Client: The target is a DUF427 domain-containing protein. Its site is mostly strands, with adjoining loops and some helix. The binder is an antibody Fv, numbered sequentially along each chain.

Target: MKASWNGVVVAESDDTVLVEGNHYFPESALKREYFTFSNHKTMCPWKGQATYLSLLINGELNADAAWTYVDPKPEAEQIRGRVAFWKGVKVTE

Starting binder: VH: QVQLVQSGAEVKKPGASVKVSCKAFGYTFTDYDIHWVRQAPGQGLEWVGWIYPGNGDTNYAQKFQGRVTMTRDTSISTAYMELSRLRSDDTAVYYCARTKENFASIAIWGQGTMVTVSS VL: DIQMTQSPSSVSASVGDRVTIACRASESIYNDLNWYQQRPGKAPQLLIYAALLLESGVPSRFSGSGSGTDFTLTINSLQPEDFATYYCQQQDWYTRTFGGGTKLEIK

Computed backbone of the complex, before any changes:
Amino acid sequence: MKASWNGVVVAESDDTVLVEGNHYFPESALKREYFTFSNHKTMCPWKGQATYLSLLINGELNADAAWTYVDPKPEAEQIRGRVAFWKGVKVTE
Amino acid sequence: QVQLVQSGAEVKKPGASVKVSCKAFGYTFTDYDIHWVRQAPGQGLEWVGWIYPGNGDTNYAQKFQGRVTMTRDTSISTAYMELSRLRSDDTAVYYCARTKENFASIAIWGQGTMVTVSS
Amino acid sequence: DIQMTQSPSSVSASVGDRVTIACRASESIYNDLNWYQQRPGKAPQLLIYAALLLESGVPSRFSGSGSGTDFTLTINSLQPEDFATYYCQQQDWYTRTFGGGTKLEIK
């Protein structure tokens, strides 16, 4: 699987977990130079608290384009520390 | 306008505890992490830890584990940092600071609170 | 913990000079680097975030560069108000670490 934004591959892995239609990439698969930390947080009733990352590529910001559960609830243990994408990030094979 | 206002200067003896307050104005207190950073006289900046007021989660620098406690009271938009078993080398200005909108970068600083530890 | 090393510890320069301040991380921190200015007796102020981005209200004579382990703050055409101490600061998933600081003195 590849995650791309503005024609740039920002994550690539053969080891993604599919949950609720979202591919969760291992943290090691991120091209971390394209990410910056966000202060945004949300709560999912069964997964727990999500924290967010933004994409910053050549000065262009896609705020909160990725999320992760660093300390998930037990039902979501399989996605612990993995990263999923939205906000126009393309996930393809 | 966004502002952080800290409690006044404190003088303590070795072995005592100190609790510094940081009152937030001009934004939704529960939406942003509050960091604590200290600076000993003539020295550099030292990160102490953060609290997320939304749920009370904390993370402390390893050096302060077991001696620092960060809390908040969301009803009065106030964060607290308590440092116990004080030593003379804890003498410093203690700052609270808020993160930048949409980023985790520390951006908005309180005025600082001088804590002096002397016998 | 990640170690942040700033150099030089102090620098003297004249108004109008170009000044560079270096910051090195003990391991790659990608672009997770901030720069702060602190005037004597004042709280620090954010200058640069995400290694490259100017904070609102910061003059365009300030710029950040670098990624990974090596970062630079540049001040073009130094002004008298730039007399201050400058800190780099890394952020990772959990923690923050400041560099030791660089004191900028104007001749």

Consultant: Every structure and outcome here is a computed prediction, untested by experiment.

Client: Heavy-chain Ala104 in CDR-H3 touches target Phe37 and hydrogen-bonds to its backbone. In CDR-L1, light-chain Asn31 bonds to the target backbone at Glu33 and Phe35, while light-chain Asp32 salt-bridges target Arg32 and touches Phe37. Is heavy-chain p.Ala104Phe with light-chain p.Asn31Arg and p.Asp32Leu a gain or a loss?

Consultant: Seemingly a large loss in predicted binding. No reliable pose emerges; added bulk and lost polar partners may both contribute.

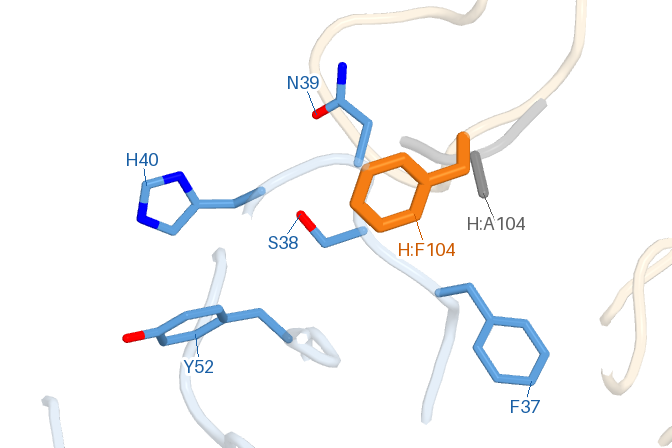
Heavy-chain p.Ala104Phe is overlaid on the earlier pose near target Phe37 and Asn39, with the old side chain gray, the new orange and the target blue. Here and below, any dashes link polar atoms that lie close in one sampled model; only those that persist from model to model count as bonds in the text.

Client: In CDR-H3, heavy-chain Thr99 and the backbone of Asn102 hydrogen-bond to target Asn39. Tell me if p.Thr99Glu with p.Asn102Gly compromises binding.

Consultant: It doesn't; predicted binding strengthens, making this the working design. Both bonds persist and heavy-chain Phe103 adds a backbone bond to target Asn39, although heavy-chain Tyr32 and Ala104 lose contacts. Glycine may help the loop settle.

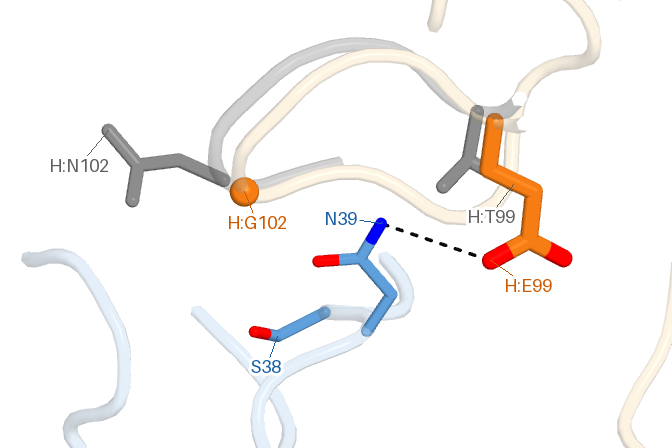
Heavy-chain p.Thr99Glu and p.Asn102Gly appear beside target Ser38 and Asn39.

Client: Heavy-chain Ala104 now only grazes target Phe37 and Asn39. Suppose someone swaps in p.Ala104Val. Is that an upgrade?

Consultant: Yes, a predicted upgrade, and it is kept. Valine rests against both residues, probably filling space that alanine leaves empty.

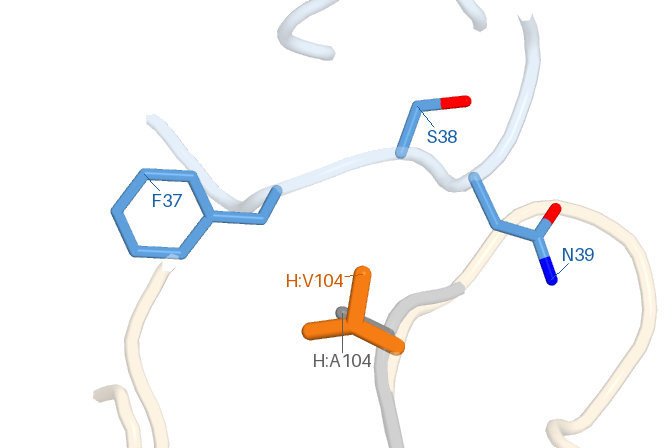
Heavy-chain p.Ala104Val appears beside target Phe37 and Asn39.

Client: Heavy-chain Asp33 in CDR-H1 brushes target Lys41; heavy-chain Asn55 in CDR-H2 has no stable partner. Is p.Asp33Ser with p.Asn55Asp affinity-enhancing or affinity-reducing?

Consultant: Expected to be neither, so the working design stands. Neither replacement holds a contact, and there seems little to lose.

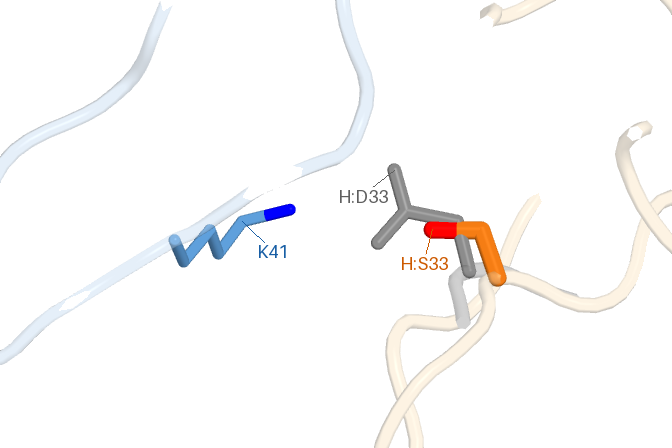
Heavy-chain p.Asp33Ser appears with target Lys41.

Client: Light-chain Tyr30 lies against target Arg32 and Glu33, light-chain Asn31 bonds to the latter's backbone, and light-chain Asp32 touches target Phe37. What happens with p.Tyr30Phe, p.Asn31Ser and p.Asp32Asn?

Consultant: Predicted affinity falls. Packing persists, but the shorter serine loses the hydrogen bond, one plausible cause.

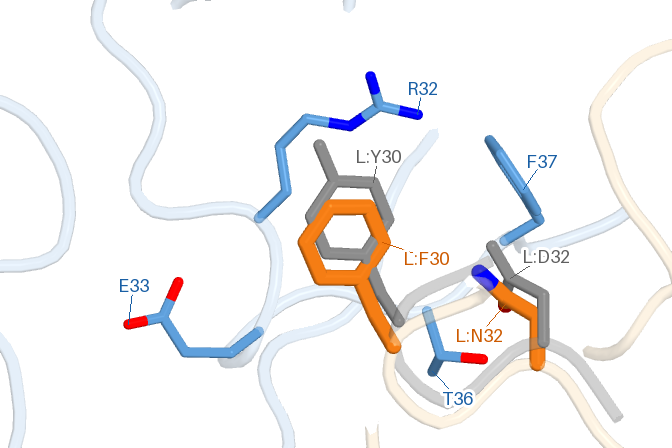
Light-chain p.Tyr30Phe and p.Asp32Asn appear near target Arg32, Glu33 and Phe37.

Client: Light-chain Leu52 in CDR-L2 makes no lasting contact. What happens to affinity with p.Leu52Met?

Consultant: Modelled affinity holds steady, and the variant is dropped. Methionine merely skims target Gly59.

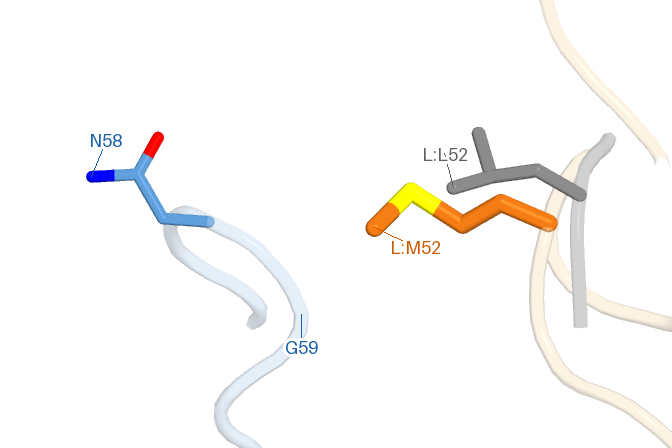
Light-chain p.Leu52Met appears near target Asn58 and Gly59.

Client: Heavy-chain Phe103 leans on target Thr36 and Leu61, and light-chain Asp32 on target Phe37. Is heavy-chain p.Phe103Thr with light-chain p.Asp32His a gain or a loss?

Consultant: A predicted loss. Threonine keeps the backbone bond to target Asn39, while histidine still touches target Phe37 and bonds to the Phe35 backbone. Losing the aromatic packing may outweigh that addition.

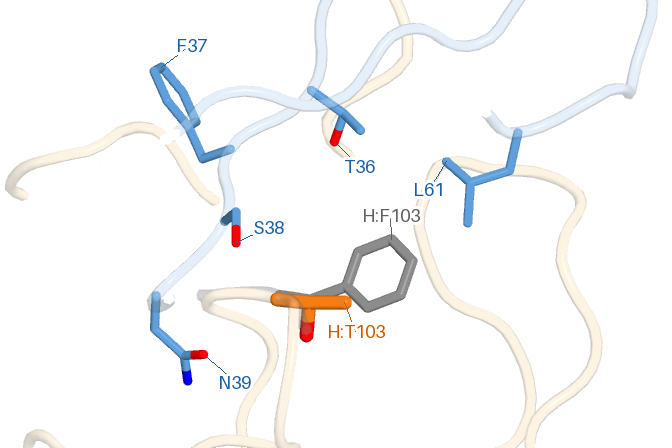
Heavy-chain p.Phe103Thr appears with target Thr36, Asn39 and Leu61.

Client: Light-chain Leu53 in CDR-L2 meets target Leu56; light-chain Tyr94 in CDR-L3 grazes target Val70. Tell me if p.Leu53Ile with p.Tyr94Val compromises binding.

Consultant: No, predicted binding is about the same, and neither is kept. Isoleucine preserves the hydrophobic contact. Valine loses touch, but light-chain Trp93 reaches target Val70, perhaps compensating.

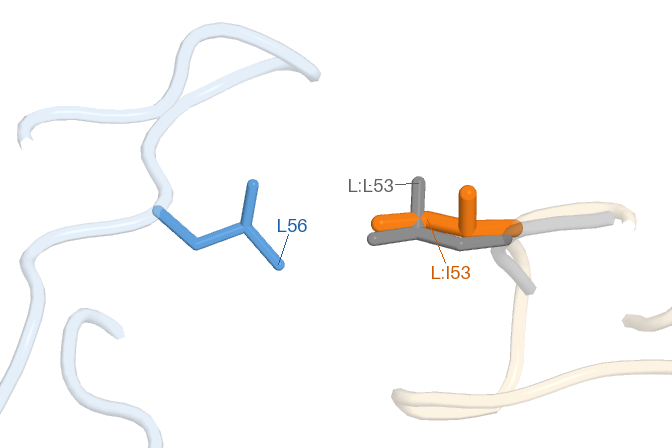
Light-chain p.Leu53Ile appears beside target Leu56.

Client: Heavy-chain Glu99 bonds to target Asn39; light-chain Trp93 covers target Phe37 and Thr51. Would heavy-chain p.Glu99Gln with light-chain p.Trp93Phe be an upgrade?

Consultant: No, a predicted downgrade. Phenylalanine retains both contacts, but glutamine loses the bond, suggesting that a carboxylate better suits the target's amide.

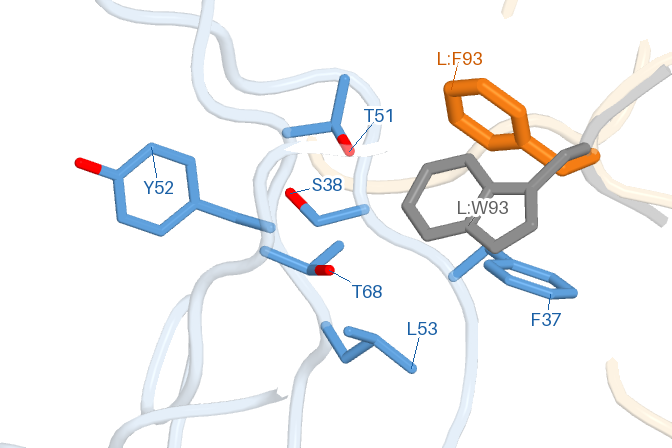
Light-chain p.Trp93Phe appears beside target Phe37 and Thr51.

Client: Heavy-chain Glu99 bonds to target Asn39, and heavy-chain Val104 nestles against target Phe37 and Asn39. Predict the consequence of reverting both, with p.Glu99Thr and p.Val104Ala.

Consultant: Much weaker engagement is predicted. Threonine still bonds, and alanine regains its packing and backbone bond with target Phe37. Despite gains elsewhere, heavy-chain Phe103 loses its bond to target Asn39. Heavy-chain Gly102 alone apparently cannot maintain that arrangement.

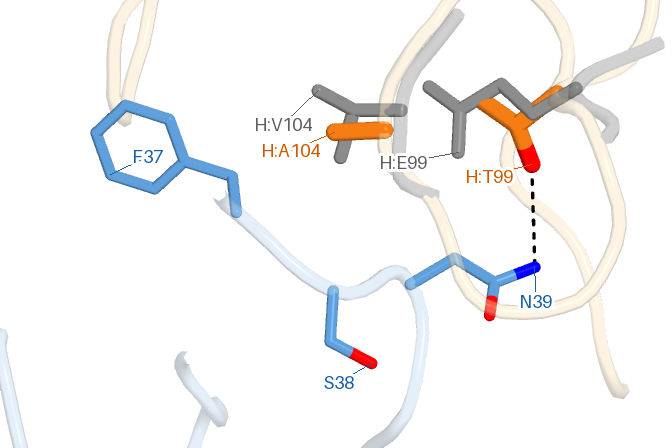
Heavy-chain p.Glu99Thr and p.Val104Ala appear near target Phe37 and Asn39.

Client: Heavy-chain Phe103 contacts target Thr36 and Leu61; light-chain Tyr94 brushes target Val70. Is heavy-chain p.Phe103Gln with light-chain p.Tyr94Phe affinity-enhancing or affinity-reducing?

Consultant: Expected to be reducing. Glutamine keeps only the backbone bond to target Asn39, and the new phenylalanine finds no stable partner. A polar side chain probably replaces the ring poorly against target Leu61.

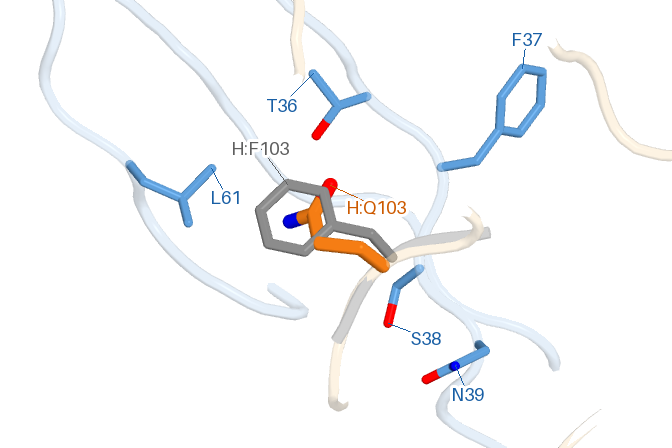
Heavy-chain p.Phe103Gln appears with target Thr36, Asn39 and Leu61.

Client: Heavy-chain Asp31 in CDR-H1 skims target Asn39. Light-chain Tyr30 meets target Arg32 and Glu33, and light-chain Trp93 meets target Phe37 and Thr51. What happens with heavy-chain p.Asp31Leu plus light-chain p.Tyr30Asp and p.Trp93Phe?

Consultant: Computed affinity falls sharply. Leucine stays marginal, aspartate retains only target Arg32, and phenylalanine scarcely reaches target Phe37. Lost aromatic surface is a likely cause.

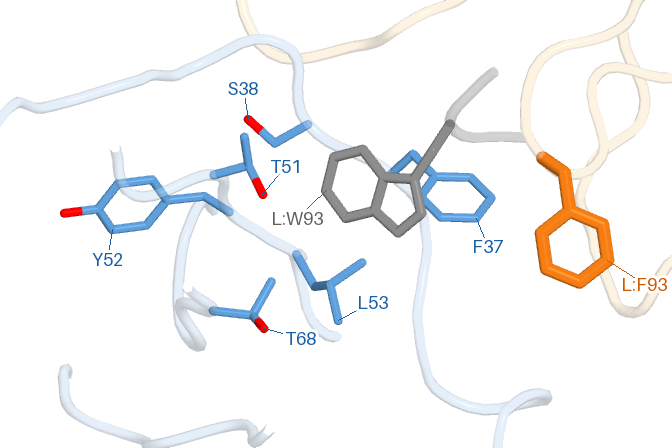
Light-chain p.Trp93Phe appears with target Phe37 and Thr51.

Client: Heavy-chain Glu99 and the Lys100 backbone both bond to target Asn39. Is p.Glu99Leu with p.Lys100Thr a gain or a loss?

Consultant: A large predicted loss. Both positions disengage, the pose shifts, and heavy-chain Gly102 and Val104 lose contacts while the light chain gains some. Leucine's side chain cannot hydrogen-bond, which may help unravel the network.

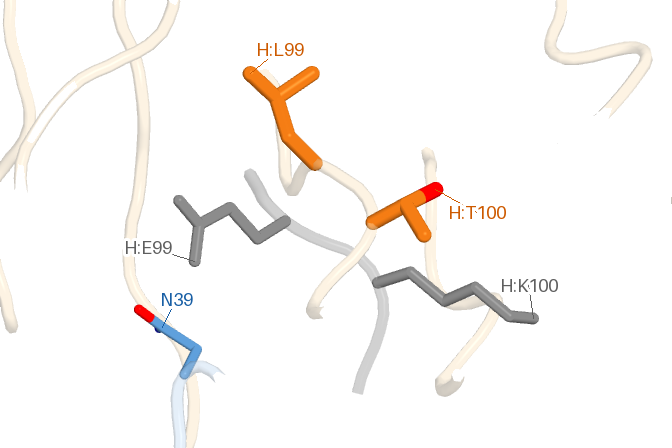
Heavy-chain p.Glu99Leu and p.Lys100Thr appear with target Asn39.

Client: Heavy-chain Glu99 holds target Asn39, heavy-chain Ser105 lacks a regular partner, and light-chain Asp32 touches target Phe37. Tell me if heavy-chain p.Glu99Thr and p.Ser105Thr with light-chain p.Asp32Asn compromise binding.

Consultant: Yes, predicted binding is compromised. The replacements make glancing contacts at most, and heavy-chain Phe103 and Val104 lose their hold on target Asn39, plausibly explaining the decline.

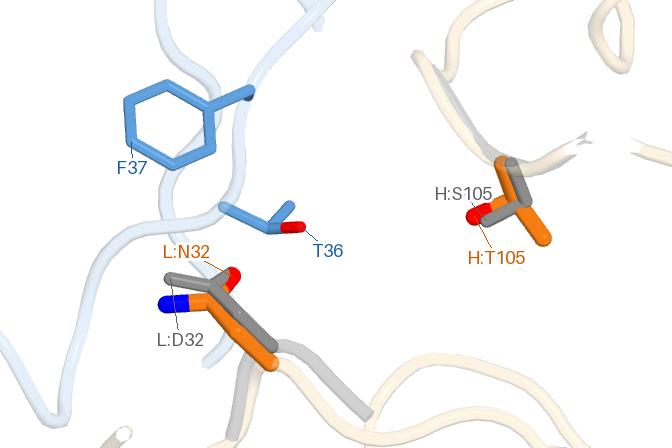
Light-chain p.Asp32Asn and heavy-chain p.Ser105Thr appear with target Thr36 and Phe37.

Client: Suppose heavy-chain p.Glu99His and light-chain p.Trp93Asn replace the glutamate bonding to target Asn39 and the ring covering target Phe37 and Thr51. Is that an upgrade?

Consultant: No, a steep predicted downgrade. There is no dependable pose to interpret, but two anchors may be disrupted at once.

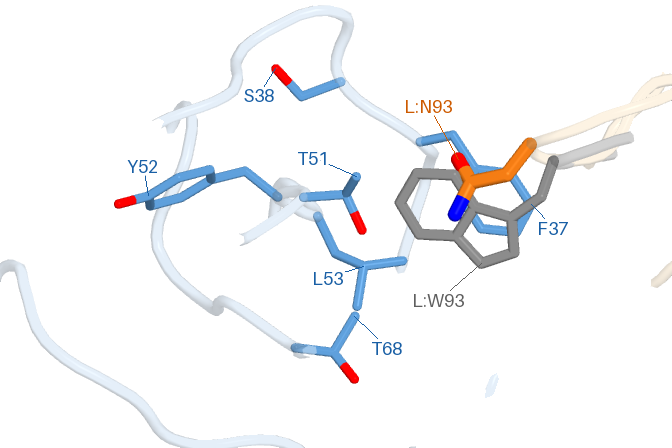
Light-chain p.Trp93Asn appears with target Phe37 and Thr51.

Client: Light-chain Leu52 has no lasting contact, nor do Gln91 and Thr95 in CDR-L3. Predict the consequence of p.Leu52Met, p.Gln91Glu and p.Thr95Ser.

Consultant: Stronger engagement is predicted, and all three are kept. Only the glutamate even grazes the target, at Phe37. However, light-chain Trp93 gains packing against target Thr68 and Val70 and a bond to the Ser38 backbone. The benefit may be indirect, through repositioning of CDR-L3.

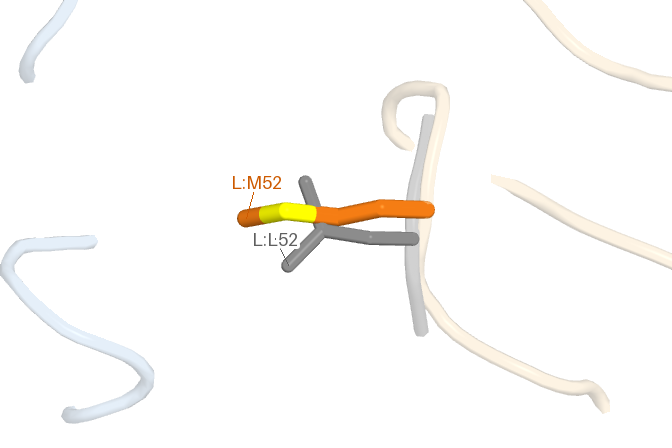
Light-chain p.Leu52Met appears with no target residue close enough to draw.

Client: Light-chain Ala50 in CDR-L2 brushes target Leu56. Is p.Ala50Ile affinity-enhancing or affinity-reducing?

Consultant: Expected to be neither, so alanine stays. Isoleucine settles against target Thr36; the contacts don't explain why that brings no benefit.

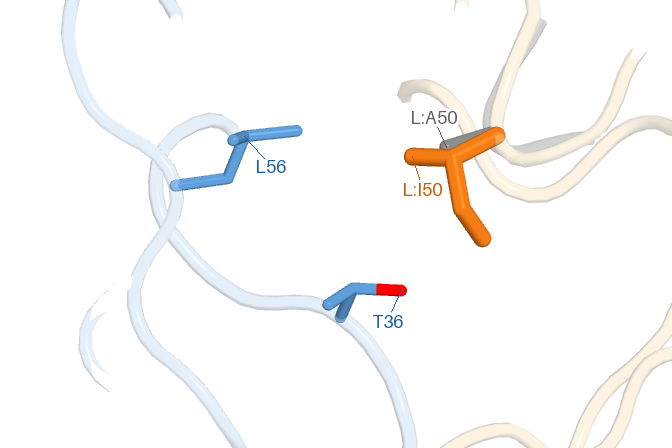
Light-chain p.Ala50Ile appears near target Thr36 and Leu56.

Client: Which design is best overall?

Consultant: The one carrying heavy-chain p.Thr99Glu, p.Asn102Gly and p.Ala104Val with light-chain p.Leu52Met, p.Gln91Glu and p.Thr95Ser. It is predicted to bind far better than the starting design, with a confidently modelled interface.

Its sequence: VH: QVQLVQSGAEVKKPGASVKVSCKAFGYTFTDYDIHWVRQAPGQGLEWVGWIYPGNGDTNYAQKFQGRVTMTRDTSISTAYMELSRLRSDDTAVYYCAREKEGFVSIAIWGQGTMVTVSS VL: DIQMTQSPSSVSASVGDRVTIACRASESIYNDLNWYQQRPGKAPQLLIYAAMLLESGVPSRFSGSGSGTDFTLTINSLQPEDFATYYCQQEDWYSRTFGGGTKLEIK

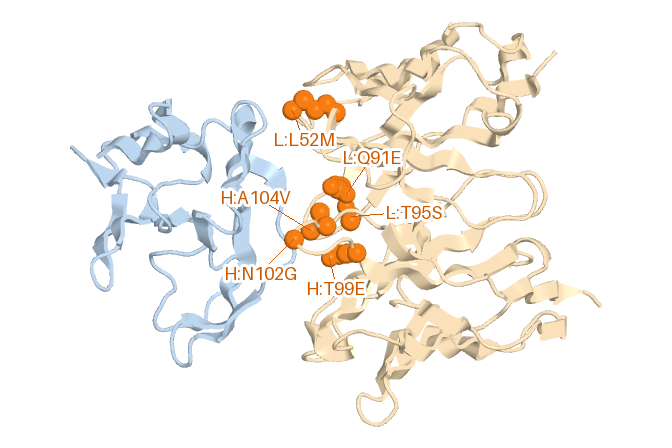
The final complex shows the target in pale blue, the binder in pale orange and the substituted side chains as orange spheres.

Client: What does this target want from a binder?

Consultant: The predictions favor surrounding target Asn39 with hydrogen bonds, from heavy-chain Glu99 and the backbones of Lys100, Gly102 and Phe103. Heavy-chain position 104 suits a compact hydrophobic residue; valine there is the only substitution that helps in isolation.

They also favor a broad aromatic, light-chain Trp93, across target Phe37, Thr51, Thr68 and Val70, supported by light-chain Tyr30's ring and Asn31's hydrogen bond. In the final model, light-chain Asp32 salt-bridges target Arg32, and heavy-chain Asp33 salt-bridges target Lys41, although the latter aspartate looks replaceable in an earlier design.

They disfavor replacing heavy-chain Glu99, making heavy-chain Phe103 polar, or shrinking light-chain Trp93, though each of those warnings rests on combined substitutions.